# Fitting a minibinder to a LuxR-type protein

A surface that mixes oily and polar groups sets a binder two tasks: it must shield hydrocarbon from water while leaving polar atoms either solvated or paired. The target here, an HTH luxR-type domain-containing protein from Enterobacterales, presents such a surface. Across two helices and an adjoining loop, leucine, isoleucine and tyrosine lie beside lysine, arginine and glutamine.

Target sequence: MLKSWSSRLNGFLIVQLTNMNILSIDANNWVALGLQELLKPHHQLISCASLGKAKQVLIYQHIDAIIIELKTEVDDVESIYAFLRLIQALYPQVRVRVLTAITDAALLNFFTHEINAVQVMTKKASLNKILSSLNLTTELPHKMLPRSSLPALSQQEFNMLKWFARFSSQQEIALRVRLHNKTISHYKRSIYSKLHCENNVQFHERLMQYGFNRTHLT

Starting minibinder, 68 residues: MDKVVARALRQGASLDDLLDLLRELLKEYKKALAATGSGARKAELRRKIARTQRRIPTTIAVIRAQNG

Here is the predicted structure of the unmutated complex.
Amino acid sequence: MLKSWSSRLNGFLIVQLTNMNILSIDANNWVALGLQELLKPHHQLISCASLGKAKQVLIYQHIDAIIIELKTEVDDVESIYAFLRLIQALYPQVRVRVLTAITDAALLNFFTHEINAVQVMTKKASLNKILSSLNLTTELPHKMLPRSSLPALSQQEFNMLKWFARFSSQQEIALRVRLHNKTISHYKRSIYSKLHCENNVQFHERLMQYGFNRTHLT
Amino acid sequence: MDKVVARALRQGASLDDLLDLLRELLKEYKKALAATGSGARKAELRRKIARTQRRIPTTIAVIRAQNG
């Protein structure tokens, strides 16, 4: 087992057992503390509150597994998706487990379908399910969910979320993404159905839960 | 084409993000190489540096091909 040199500098000298360096990416500090208690003494947990910090950890430390939320205080679900794609490309051996407060099945299934060998769990699952899902020593079967049996956002529907979050006018969105208004209405209706949103207020609240609308301070 | 860059293309990963990360990795590996006395570790770091040095221009070339 390879160990990061940073772990040794933090007072962790050579470990003779197979221990993993696990990166936790979650803005909620209580989640990091809870994971630390579940994983010690066998695994080292490194906690980050953002993707920016996580990228720095990946530069300086060997990481065996990532436990990641689908948003942070500064990162939306699209940023998390892009990060996971980057991890697949650069570190295909790193095991990924999503542990999220988001419960929208269509979104969770999108991540399961599009990110190979990722296991997605909600924080609202029972403690026993969470503990068994954090078993990082077991390889996930490729393609755990039957595609035809579960609704999921399509790639195009996922890509549209940021536009619906940023602009209220379908005409503005249509101009920017170079699609007809009819097509955008189709995406919106399909997303509403898949996310079980009954109106624009619920949809906007859902987009905020996904971390969109973060550009407001600059 | 390099396996990492090819995989990034297939999977739709951001090549700009990949390039930024590769540049930081190269810096870190060179720093670690200068700090280590172990011959085996030096050899491992030299291999990582060589791979990263080749990936960077490949990534840049693919970015330019997509933009031009």

Every structure described here, and every gain, loss or lack of change, is computed rather than measured. Each variant makes one substitution in the parent, the best design so far, and replaces that parent only if it ranks higher.

## The binder's second helix, near target K55 and I59

If the binder carries D17E, it is predicted to bind about as strongly as the parent. Aspartate only grazes target L86, and the longer glutamate grazes target K55 as well. Despite the opposite charges, no steady salt bridge appears, and D17 stays.

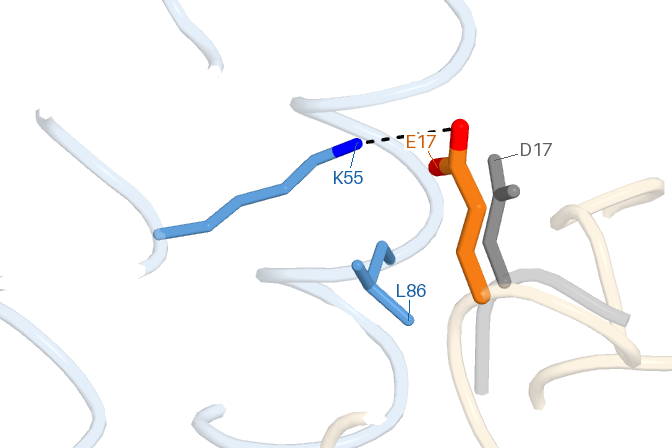
D17E beside target K55 and L86, with the old side chain gray, the new one orange and target residues blue. Dashes in these pictures mark polar contacts in a single prediction; the text goes by what most predictions agree on, which may be fewer bonds.

For E24L, the prediction is binding on par with the parent. Leucine turns a glancing contact with target I59 into real packing. Such hydrophobic pairing is usually favorable, but here it brings no clear benefit, so E24 remains.

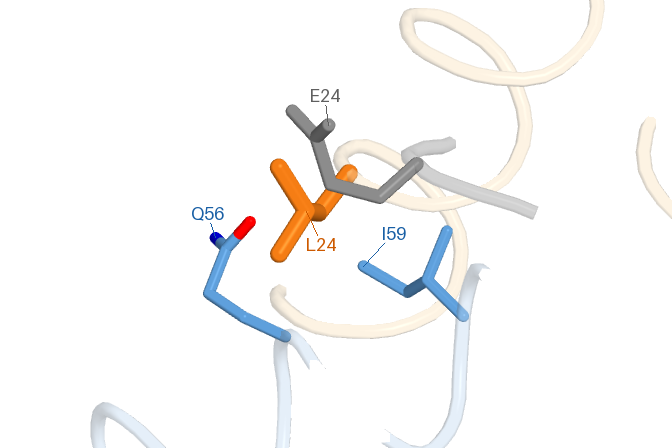
E24L with target Q56 and I59.

## Both binder helices around target L90

Relative to the parent, V4I weakens the modelled association. Valine, in the binder's first helix, rests against target L90, whereas the isoleucine variant cannot be placed reliably. The extra carbon may fit poorly, but there are no dependable contacts to confirm this.

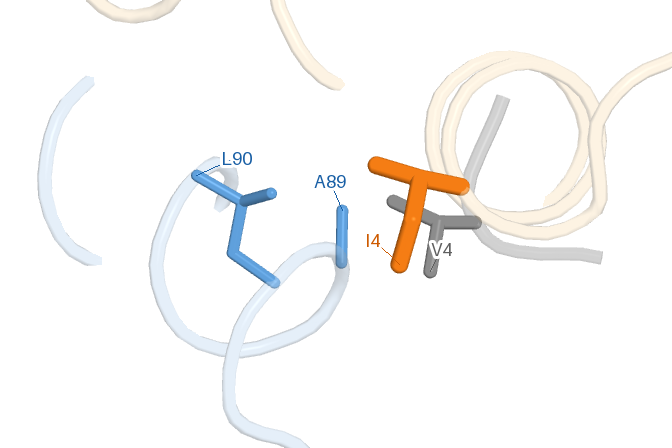
V4I with target A89 and L90.

L21Y is predicted to strengthen binding greatly. Leucine, in the second helix, packs against target L86 and L90. Tyrosine keeps those contacts, extends to target K55, I59 and Y91, and hydrogen-bonds to Y91. Its ring probably helps by spanning both target helices while offering a polar tip. This variant becomes the parent.

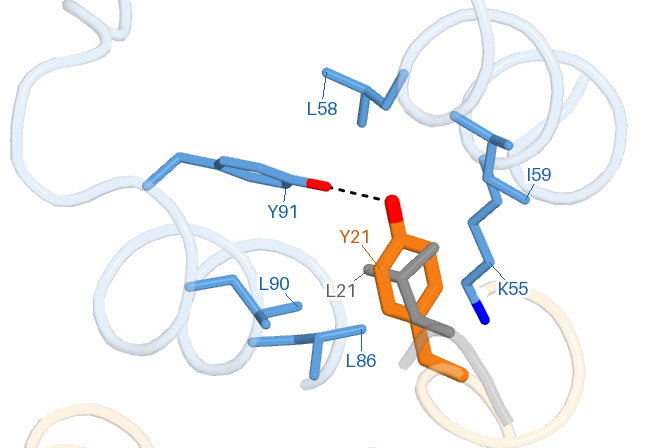
L21Y among target K55, L58, I59, L86, L90 and Y91.

## The binder's first helix and loop, along target R85 to P92

If the binder's loop takes A13M, binding is expected to weaken. Alanine sits against target R85, and methionine also reaches L86. Elsewhere, however, binder L18 loses its packing with target L86, binder Y21 with target Y91, and binder E28 with target Y60. The bulkier residue seems to gain a local contact by unsettling the second helix.

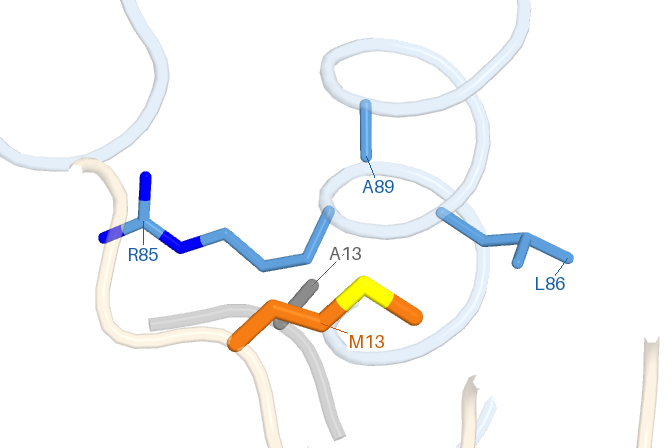
A13M with target R85, L86 and A89.

For R7K, the computed outcome is much looser binding than the parent's. This first-helix arginine lies against target A89 and P92 and hydrogen-bonds to the A89 backbone. With lysine, no trustworthy bound arrangement emerges. Both residues are positive, so arginine's reach and flat, hydrogen-bonding guanidinium group probably matter beyond its charge.

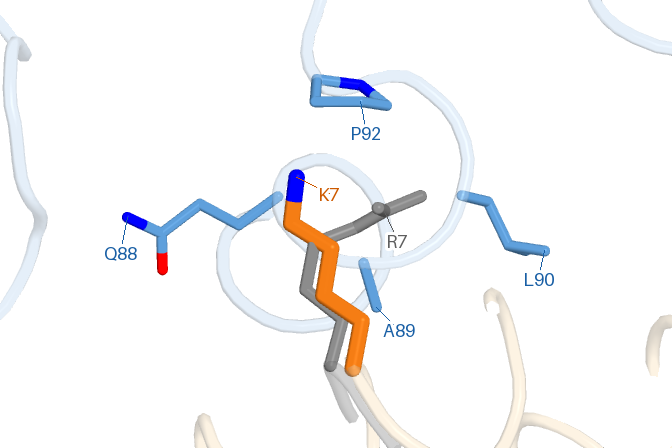
R7K with target Q88, A89, L90 and P92.

Compared with the parent, Q11V greatly strengthens the predicted association. Both residues pack against target Q88 and use their own backbone to hydrogen-bond to target R85. The difference appears a helical turn away, where binder R7 gains a hydrogen bond to the target's Q88 backbone. Compact valine may let the first helix settle more favorably. Q11V joins L21Y in the parent.

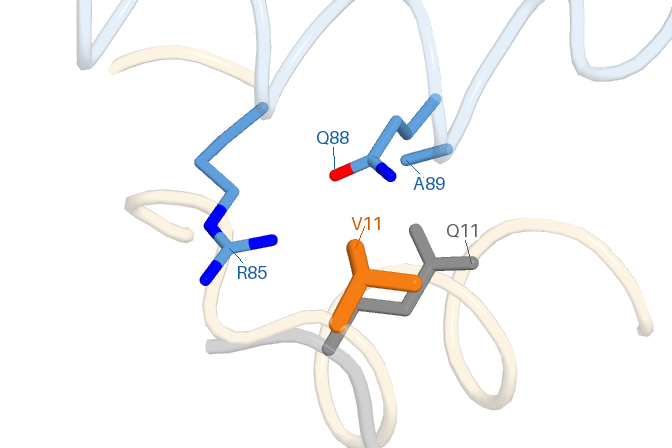
Q11V with target R85, Q88 and A89.

## The leucine patch at target L86 and L90

V4E is predicted to weaken binding sharply. Glutamate still meets target L90, as valine does, and binder V11 even gains contact with target A89, so the contacts alone do not explain the loss. A plausible cause is the cost of drawing a carboxylate out of water to lie against leucine.

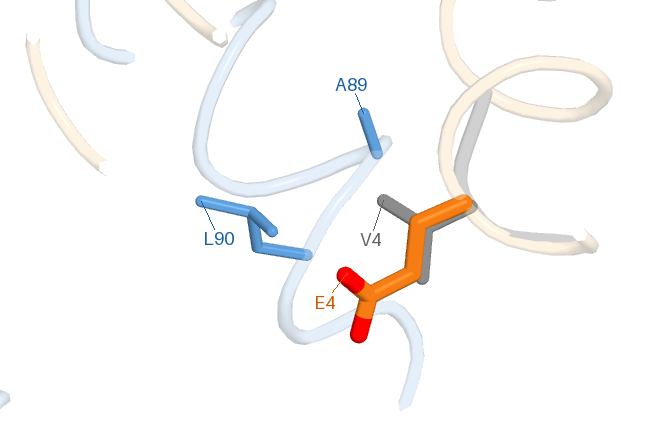
V4E with target A89 and L90.

With Y21V, the binder is expected to hold the target far less strongly. Valine retains target L86 and L90 but gives up K55, I59 and Y91, including the hydrogen bond. Like the original leucine, it covers only the nearest part of the patch, which supports the idea that tyrosine's advantage lies in reach and hydrogen bonding.

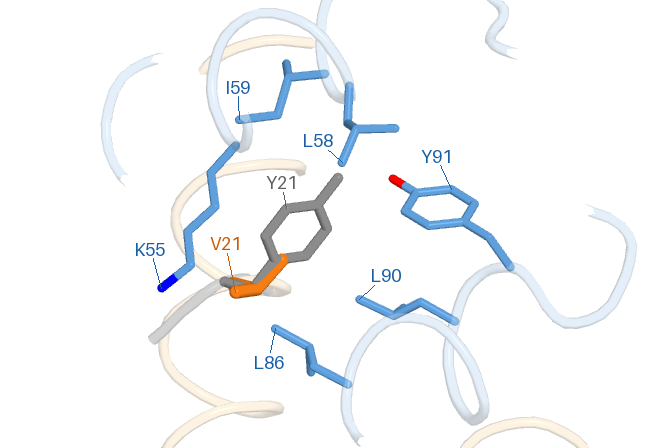
Y21V among target K55, L58, I59, L86, L90 and Y91.

## The target helix bearing R85, Q88 and A89

For V11S, the prediction is a much looser complex. Serine preserves the backbone hydrogen bond to target R85 but loses valine's packing against target Q88, and binder R7 loses its bond to the Q88 backbone. Being smaller than glutamine is apparently not enough: position 11 seems to need some nonpolar bulk.

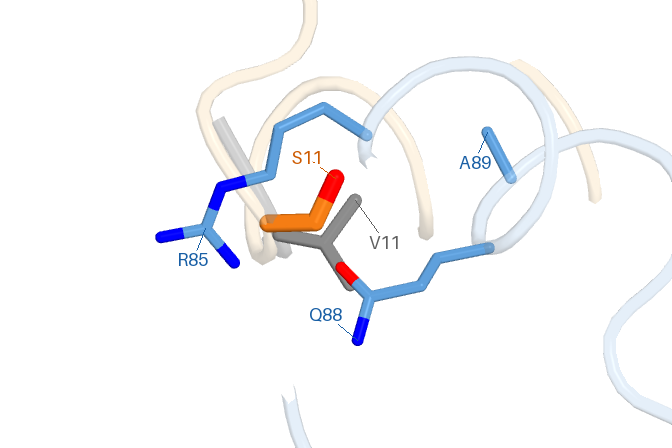
V11S with target R85, Q88 and A89.

Relative to the parent, A13G greatly weakens the computed association. Without alanine's methyl group, the residue only brushes target R85. New packing of binder V4 against target A89, and binder Y29 against target I59, does not compensate. Glycine may also make the loop too flexible. Taken with the methionine result, this suggests a narrow size preference.

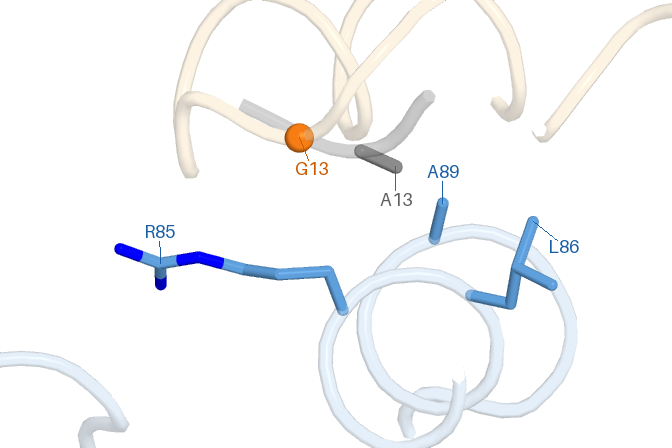
A13G with target R85, L86 and A89.

R7P is predicted to weaken binding severely. It removes the side chain that bonds to the backbone of target Q88 and A89 and lies against A89 and P92, and the variant's placement is uncertain. Proline also lacks the amide hydrogen that a helix uses, so it may distort the first helix.

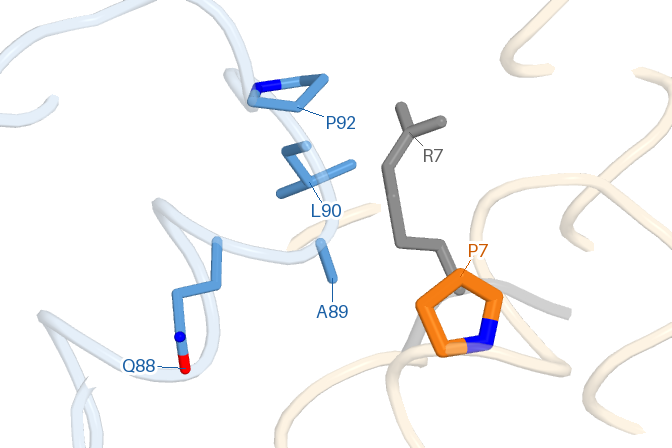
R7P with target Q88, A89, L90 and P92.

## The surface at target I59 and Y60

If the binder carries A32M, it is predicted to bind more strongly. Alanine, farther along the second helix, makes no lasting contact with the target, while methionine reaches target I59 and Y60. Its long, flexible, nonpolar side chain plausibly extends the hydrophobic interface over these residues. A32M is carried into the parent.

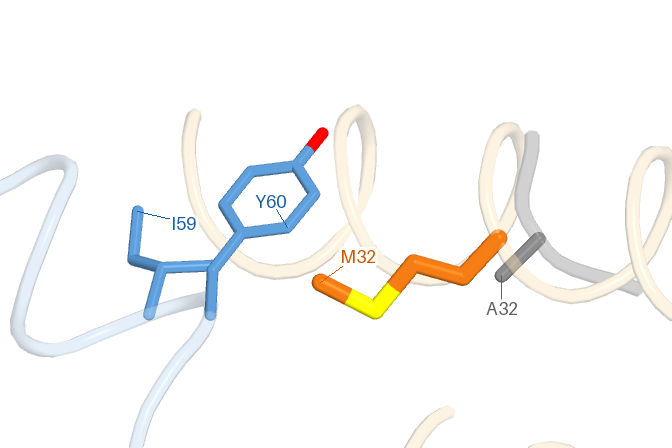
A32M with target I59 and Y60.

For M32G, the modelled result is looser binding than the new parent's. Packing against target I59 and Y60 disappears, and glycine, like alanine, finds no steady partner. This again points to side-chain reach, although glycine's low helix propensity may contribute.

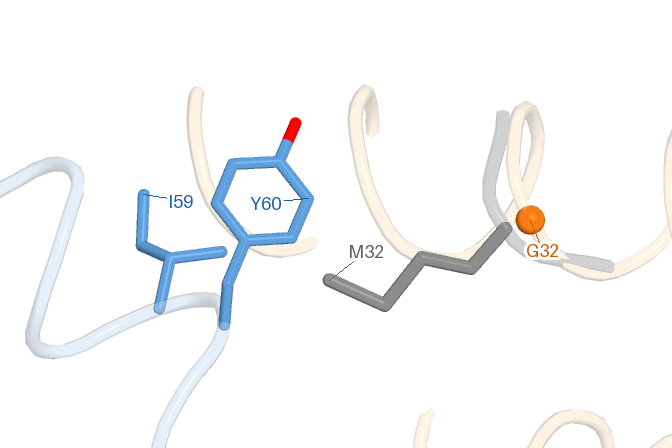
M32G with target I59 and Y60.

## The binder's loop beside target R85

Against the parent, G12Y greatly weakens the predicted association. Glycine only skims target R85, and the tyrosine variant has no reliable bound position, so contacts cannot explain the result. The loop may need backbone angles that favor glycine, or it may lack room for a ring. G12 is retained.

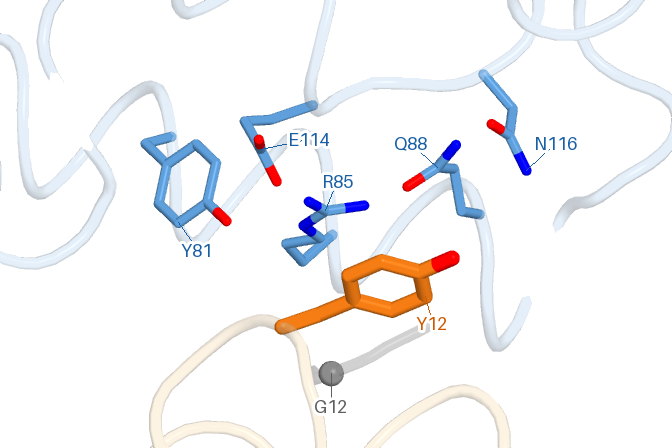
G12Y with target Y81, R85, Q88, E114 and N116.

## The whole interface

The best design overall is Q11V/L21Y/A32M, which is predicted to bind far more strongly than the starting minibinder.

Final sequence: MDKVVARALRVGASLDDLLDYLRELLKEYKKMLAATGSGARKAELRRKIARTQRRIPTTIAVIRAQNG

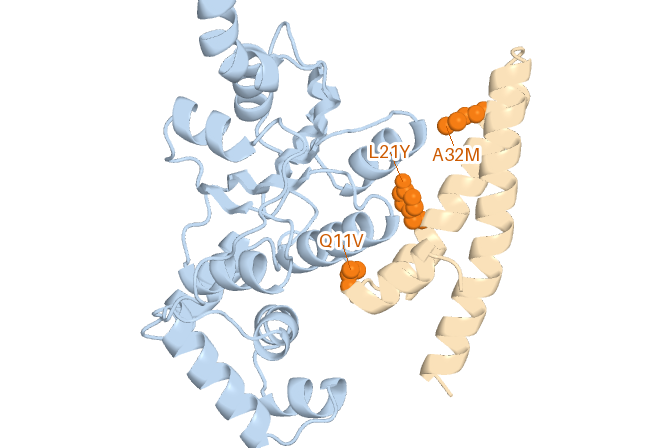
The final complex, with the target pale blue, the binder pale orange and the Q11V/L21Y/A32M side chains as orange spheres.

The predictions favor a binder whose second helix covers the target's hydrophobic surface. Binder L18 lies over target L86 and L90, and binder L25 over target I59. Position 21 prefers tyrosine, which bridges the target helices and bonds to target Y91, while position 32 benefits from a long nonpolar side chain reaching target I59 and Y60. In the final model, binder E24 and E28 add hydrogen bonds to target Q56 and Y60, respectively.

In the binder's first helix and loop, the predictions favor a close fit: valine at 4 against target L90, arginine at 7 to engage the target backbone, compact nonpolar valine at 11, glycine at 12, and alanine at 13 against target R85. They argue against negative charge or extra bulk at 4, lysine or proline at 7, serine or glutamine at 11, large side chains in the loop, and trimming the side chains at 13, 21 or 32.